Designing a minibinder against an NADPH-dependent FMN reductase

The surface our binder covers, on an NADPH-dependent FMN reductase from Bacillota, is a patchwork of helix, strand and loop, with nonpolar side chains lying among charged ones. The binder has 63 residues and three helices. Every structure and outcome here comes from computational prediction, and none from a laboratory measurement.

Target sequence: MLKVAALVGSIRKDSYNMKLTNFIKDRYKNHMDVRVIPIRELAHYDQDIEHEAPASVQNFKAQLSDADAFLIVTPEFNHSIPGVLKNALDWLSRGDKEMKGKPTFIAGATMGVLGTVRAQMHLRQILNSPGMSANVLPGNEILVGQIQHKVDDKGLITDQGTIDFIDGVVDEFLKFADKQYSSITIS

Starting binder: GFSDSRREEDIAEIREELAGFDPEELRYALAAFMQQARRNGGDEEIAAKIDIILAVLDEDEER

Backbone model:
């Protein structure tokens, strides 16, 4: 079963982007094992300490060291991803570079209508940088606008159009990830 | 479908959020929402986003 490390660009317990993450985790649990890796306690990235990384960083890297793939779920802050998420990515761009070559897909939710489209555009540039080199699923942007109207009182996503679209993206992602590992194992 | 009042509110909100998008951002958003529409045809929310992005792109090209 594909092991997917999920990085969520919020430290808030009940954020809409955590609700979106939990929907993906629970709905597709028979096809992939999605684990949310907390980023709240990460020390700020500091080049001076990267070779003697704080315990928070060591623990973070240990929790995702066996990941086959990544899911990044982000809000949009000032046209971009939150600083806490960028910090996690900065740590992952150094040392073992745990995201390098790994299949990755992206999601985002907003109360506004456009569903994090600018943040995802910026995030794709970050993930394509030489220090990251993640293997991001082309297209297939999960952009959930007006999320407050698409969840029930328990925080579960109930909008059928949203569910149908996410189903299609996850199906494409599973095919994308399978091709990557099949190609690697052949050679 | 959209009611007339809800459609007008959604249209205004979409235009407001698109304010300040440059043409590269608009084209990225257009491609993303068109892919969504291909998978989920008949979704009025997605169609509204596409129509407004196209209108804003036409306005920008005239400037």
């Amino acid at each position: 079963m594909l092991k997917v490390a999920a990085l969520v660009g919020s430290i808030r317990k009940d954020s809409y982007n955590m609700k979106l993450t939990n929907f993906i985790k629970d709905r597709y649990k028979n096809h992939m094992d999605v684990r949310v890796i907390p980023i709240r306690e990460l020390a700020h990235y500091d080049q001076d300490i990267e070779h003697e990384a704080p315990a928070s960083v060591q623990n973070f890297k240990a929790q995702l060291s066996d990941a086959d793939a990544f899911l990044i779920v982000t809000p949009e802050f000032n046209h971009s991803i939150p600083g806490v998420l960028k910090n996690a990515l900065d740590w992952l761009s150094r040392g073992d570079k745990e995201m390098k070559g790994k299949p990755t897909f992206i999601a985002g939710a907003t109360m506004g209508v456009l569903g994090t489209v600018r943040a995802q555009m910026h995030l794709r540039q970050i993930l394509n940088s030489p220090g990251m080199s993640a293997n991001v699923l082309p297209g297939n942007e999960i952009l959930v606008g007006q999320i407050q109207h698409k969840v029930d009182d328990k925080g579960l996503i109930t909008d059928q159009g949203t569910i149908d679209f996410i189903d299609g993206v996850v199906d494409e992602f599973l095919k994308f990830a399978d091709k990557q590992y099949s190609s690697i194992t052949i050679s | 479908g959209f009611s007339d009042s809800r459609r007008e509110e959604d249209i205004a909100e979409i235009r407001e959020e698109l304010a300040g998008f440059d043409p590269e951002e608009l084209r990225y958003a257009l491609a993303a929402f068109m892919q969504q529409a291909r998978r989920n045809g008949g979704d009025e929310e997605i169609a509204a986003k596409i129509d407004i992005i196209l209108a804003v792109l036409d306005e920008d090209e005239e400037r």

The binder's first helix runs past the target loop holding Val113 and Leu114. Its second stretches from the target's Met121 past Glu141 to Phe165, and its third reaches the target's Lys150. Mutations are always in the binder, and any residue numbered above 63 is the target's. Each trial is made on the best design so far and compared with it.

Q: What happens with A32P and R39W, both in the second helix?

A: The pair underperforms badly in silico. Ala32 lay against the target's Glu141, while Arg39 hydrogen-bonded to Asn140 and touched Phe165. The variant cannot be placed reliably. Proline lacks the backbone NH that a helix needs, making it a suspect, but bulky tryptophan may contribute.

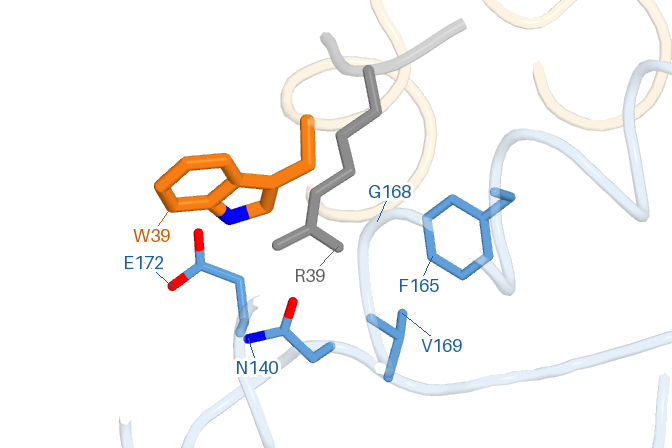
R39W beside target Asn140, Phe165, Gly168, Val169 and Glu172, with the old side chain gray, the new one orange and target residues blue. Only one of the repeated predictions is pictured each time, with dashes for its possible hydrogen bonds; the description keeps to bonds found in a majority of the models.

Q: And F21Q, in the loop after the first helix, with R39N?

A: This underperforms by a wide margin in silico. Phe21 nestled among the target's Leu114, Val117 and Arg118, whereas glutamine offers only a hydrogen bond to Arg118. Asn39 loses the bond to Asn140 and just grazes Phe165. Either loss could matter.

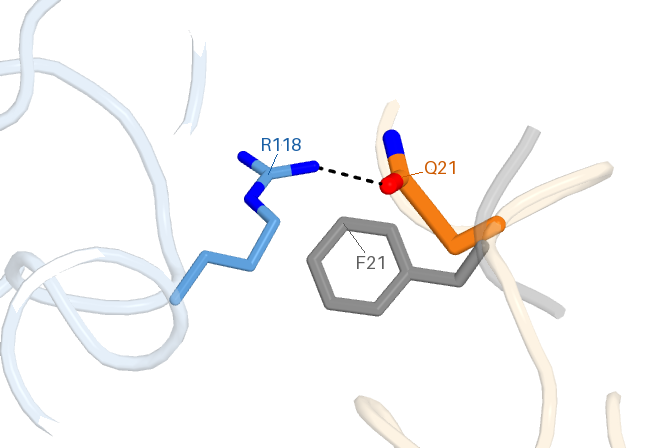
F21Q near target Arg118, with the old binder laid onto the new pose.

Q: What about G20Y, at the end of the first helix?

A: It performs about equally in silico, and we keep glycine. The backbone hydrogen bond to the target's Arg118 disappears, and the new ring only brushes that residue. Contacts lost by the binder's Glu17 may be offset by gains along the second helix.

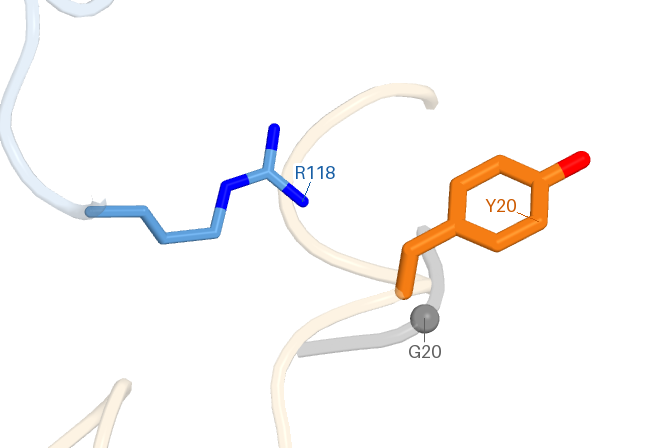
G20Y near target Arg118.

Q: Suppose we make F21D alone?

A: In silico, it underperforms severely. Aspartate forms a salt bridge with the target's Arg118 but gives up the ring's contacts with Leu114 and Val117, and the binder's Glu25 loses its own bridge to Arg118. Covering this nonpolar patch seems worth more than pairing with the charge beside it.

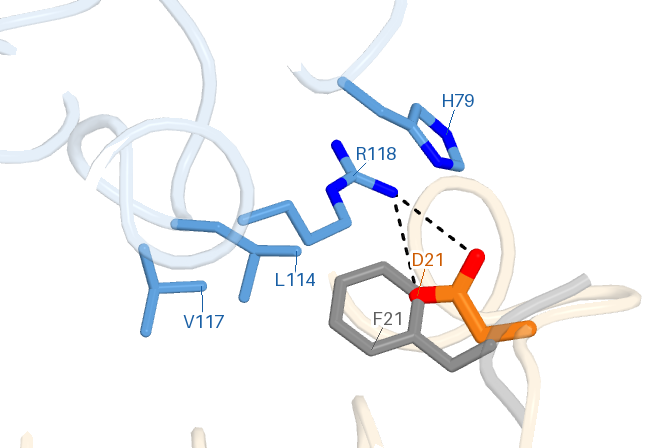
F21D with target His79, Leu114, Val117 and Arg118.

Q: How do F33V in the second helix and E45T in the third fare?

A: Together they underperform heavily in silico. Phe33 spanned the target's Leu114 and Leu143, and Glu45 paired with Lys150. No dependable complex emerges. Valine is shorter, threonine is uncharged and neither favors a helix, so we cannot apportion blame.

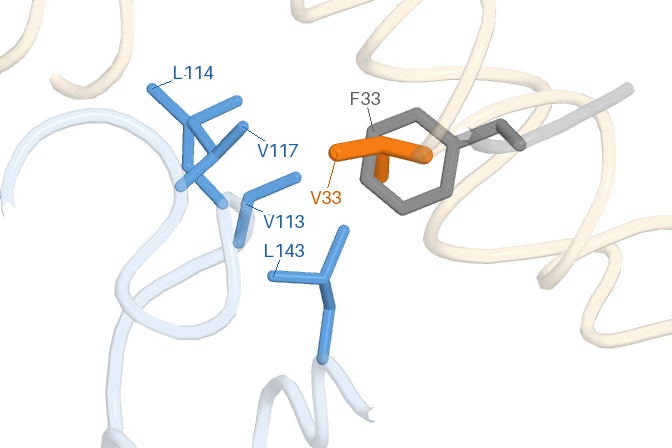
F33V with target Val113, Leu114, Val117 and Leu143.

Q: What do I14N, in the first helix, and F21R do?

A: They underperform drastically in silico. Ile14 rested against the target's Val113, and Phe21 covered the neighboring nonpolar patch. The variant's placement is uncertain, plausibly because both side chains turn polar and Arg21 would bring positive charge toward the target's Arg118.

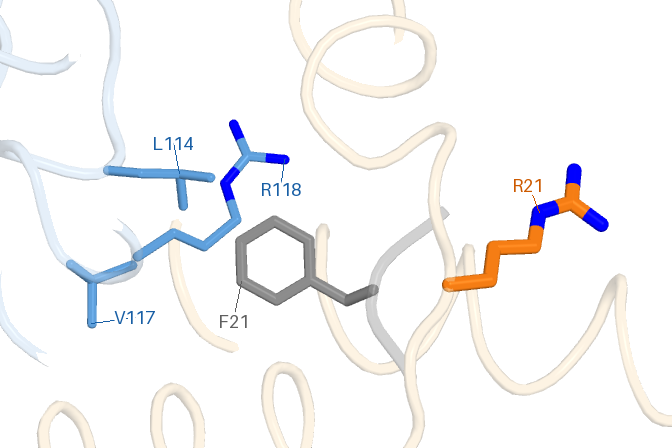
F21R with target Leu114, Val117 and Arg118.

Q: Now take Y28I and A29L, neighbors in the second helix. What follows?

A: The variant underperforms sharply in silico. Tyr28 lay across the target's Val117, Met121, Arg124 and Glu141, while Ala29 only skimmed Val117. There is no trustworthy structure to inspect. Isoleucine may fail to replace the broad ring, or leucine may crowd the interface.

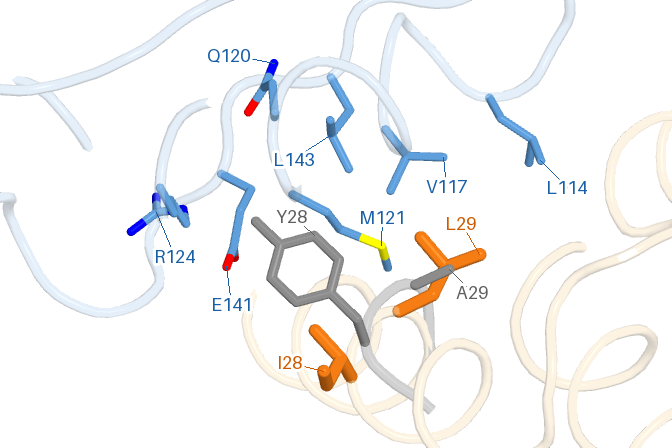
Y28I and A29L with target Leu114, Val117, Gln120, Met121, Arg124, Glu141 and Leu143.

Q: And Y28F by itself?

A: It outperforms the starting design in silico and is carried forward. Removing the hydroxyl ends the hydrogen bonds to the target's Arg124 and Glu141, yet the ring still touches both, along with Val117 and Met121. The ring seems to be what counts. Perhaps the hydroxyl's bonds did not repay the cost of taking it out of water.

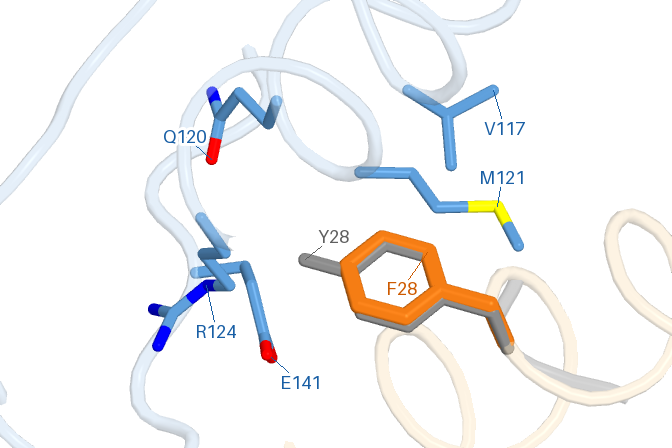
Y28F with target Val117, Gln120, Met121, Arg124 and Glu141.

Q: What comes of Q36F, further along that helix?

A: It underperforms the best design so far by a long way in silico. Gln36 leaned on the target's Phe165, and the variant finds no convincing position. Aromatic rings often pair well, but this one may be too bulky or rigid for the space.

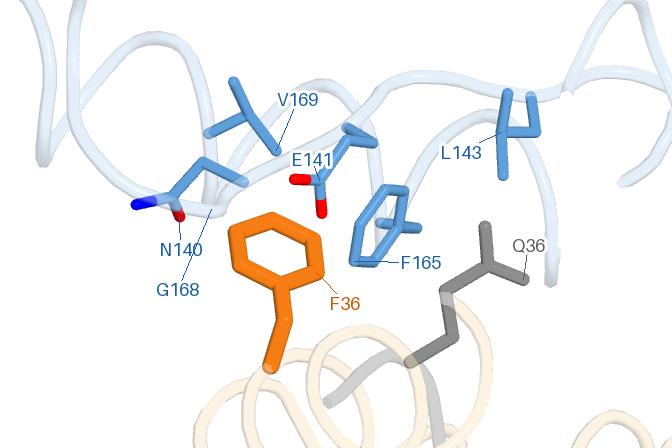
Q36F laid onto the earlier design's pose, with target Asn140, Glu141, Leu143, Phe165, Gly168 and Val169.

Q: What if we shorten its neighbor with Q35N?

A: The two designs are roughly level in silico, so glutamine stays. Gln35 hydrogen-bonded to the target's Asn140, and the shorter amide bonds to Glu141 instead. This polar stretch apparently accepts either arrangement.

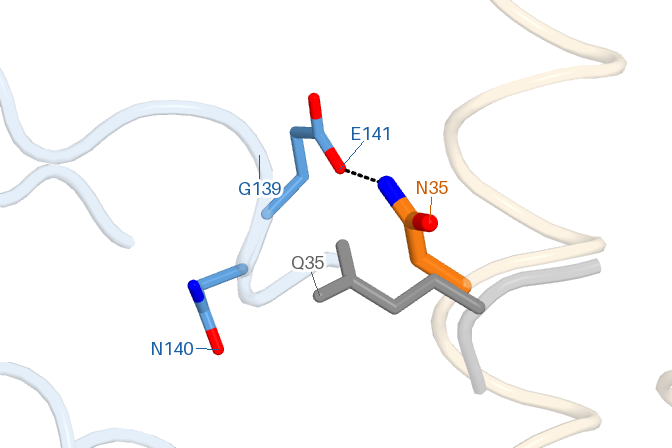
Q35N with target Gly139, Asn140 and Glu141.

Q: How does A32L do?

A: It underperforms greatly in silico. Leucine keeps alanine's contact with the target's Glu141 and adds Leu143, but the binder's Phe28 loses Glu141 and Gln35 no longer sits snugly against Asn140. The larger side chain probably acts as a wedge, so an added contact need not be a gain.

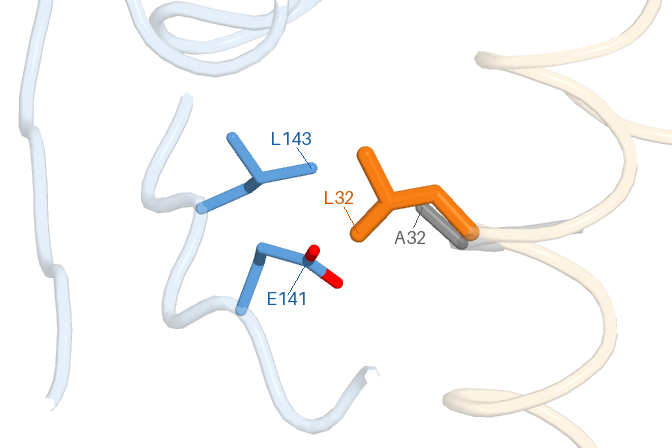
A32L with target Glu141 and Leu143.

Q: And one position along, F33L?

A: Little changes in silico, and phenylalanine stays. Leucine loses the target's Leu143 and hardly reaches Leu114. However, the binder's Ala29 now meets Leu114 and its Leu18 meets Val113, which may compensate.

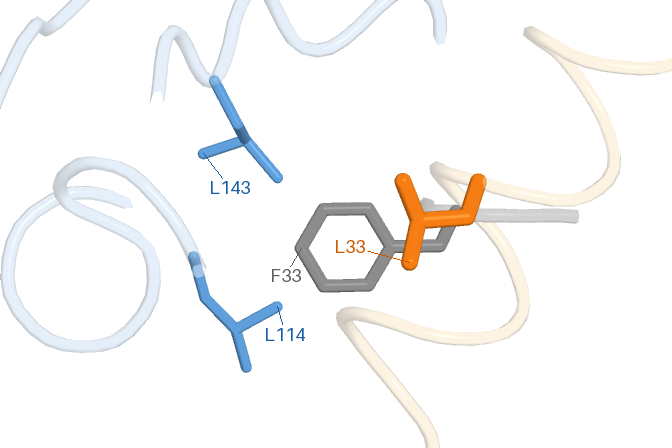
F33L with target Leu114 and Leu143.

Q: What does G41P do in the loop after the second helix?

A: It comes out about even in silico and is not kept. Neither residue makes lasting contact with the target, and this loop seems able to accommodate proline's restricted backbone.

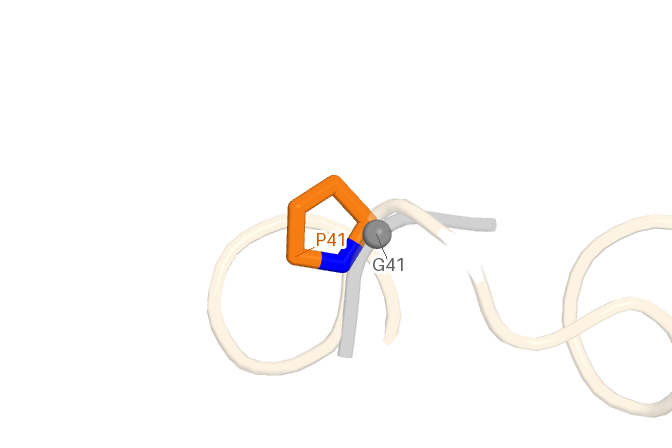
G41P, with no target residue close enough to be drawn.

Q: Suppose F33L is combined with R39Y?

A: The pair roughly matches the best design so far in silico and is set aside. Leu33 behaves as before. Tyr39 gives up arginine's hydrogen bond to the target's Asn140 but lies against Phe165 and Gly168. Since F33L alone was also level, the tyrosine looks like an even trade here.

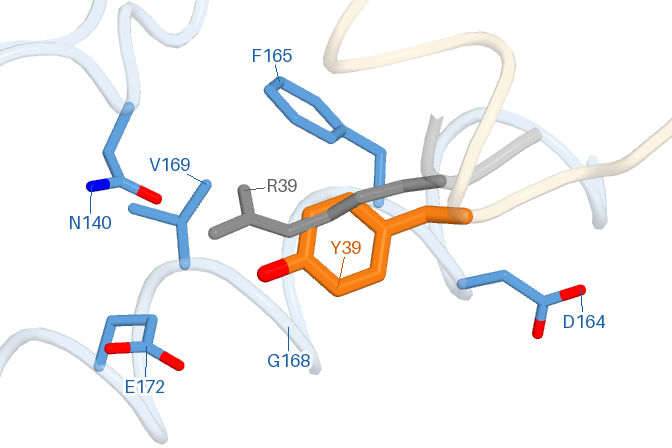
R39Y with target Asn140, Asp164, Phe165, Gly168, Val169 and Glu172.

Q: What about F21Q with Q35T?

A: In silico, this underperforms by a large amount. Gln21 again trades nonpolar contacts for a hydrogen bond to the target's Arg118, and Thr35 falls away from Asn140. The effects are not separated, though every replacement of Phe21 we have seen accompanies a steep decline.

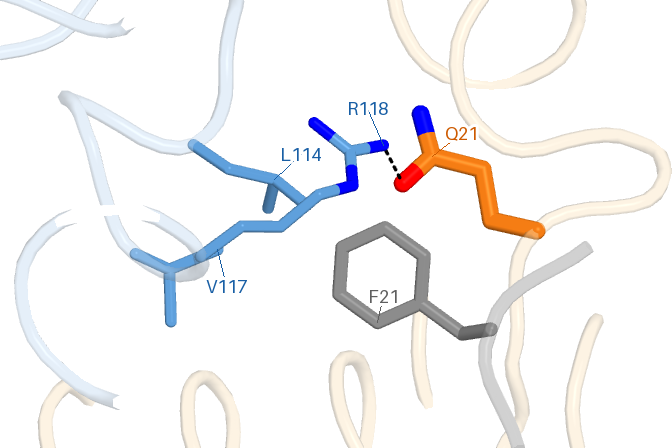
F21Q with target Leu114, Val117 and Arg118.

Q: How do D10E in the first helix and E25S in the second turn out?

A: They outperform the best design so far in silico, and both are carried forward. Glu10 drops aspartate's hydrogen bond to the target's Gln146. Ser25 still touches Arg118 but loses the salt bridge and the contact with Met121. Elsewhere, the binder's Leu18 gains Val113, Ala29 gains Leu114 and Asn40 gains Asp164. The binder may settle more comfortably, but similar shifts occurred with F33L to no benefit. The contacts do not explain the gain, and neither mutation can be credited alone.

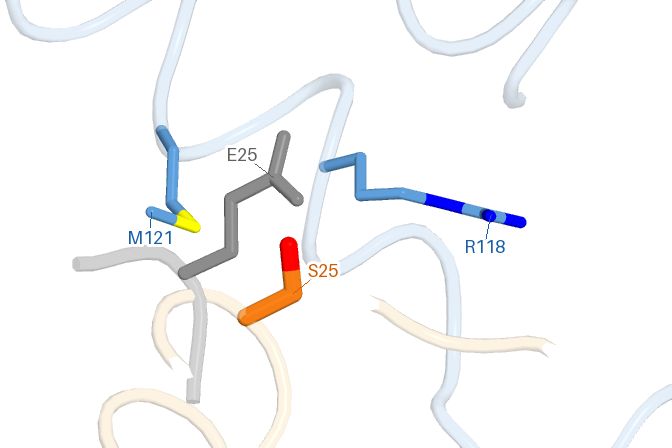
E25S with target Arg118 and Met121.

Q: What happens with E13M, in the first helix, and R39Y?

A: This variant underperforms in silico. Position 13 now has no regular contact with the target, whether glutamate or methionine. Tyr39 loses the bond to Asn140 while touching Phe165 and Gly168, which arginine already reaches in this design, and the binder's Asn40 leaves Asp164. Tyrosine may have less to offer than before, or the methionine may be responsible.

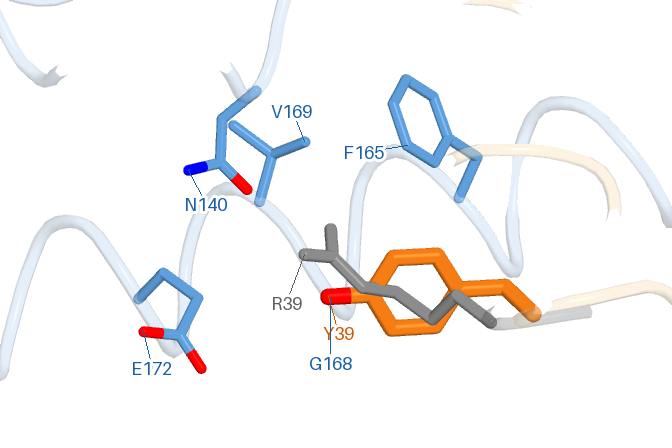
R39Y with target Asn140, Phe165, Gly168, Val169 and Glu172.

The best design overall carries D10E, E25S and Y28F. It outperforms the starting design in silico, and its interface is predicted with confidence.

Final binder: GFSDSRREEEIAEIREELAGFDPESLRFALAAFMQQARRNGGDEEIAAKIDIILAVLDEDEER

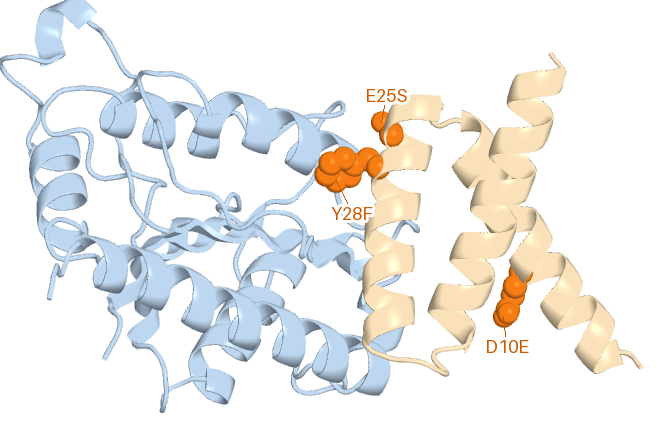
The whole final complex, with the target pale blue, the binder pale orange and side chains that differ from the start as orange spheres.

So what does this target want? The predictions favor nonpolar cover over Val113, Leu114, Val117 and Met121. The binder supplies it through Ile14, Leu18 and especially the rings at 21 and 28, with phenylalanine preferred to tyrosine at 28. Position 33 takes phenylalanine or leucine opposite the target's Leu114, and position 32 suits a small alanine against Glu141.

Toward the target's Asn140 and Phe165, the predictions support an amide at binder position 35, glutamine at 36 and arginine at 39, where tyrosine brings no clear benefit. The binder's Glu45 keeps its salt bridge to the target's Lys150, though its value was never isolated. The predictions argue against polar or charged replacements at 21, added bulk at 32 and a phenyl ring at 36. Nor do they reward polar bonds for their own sake, since both improvements gave some up.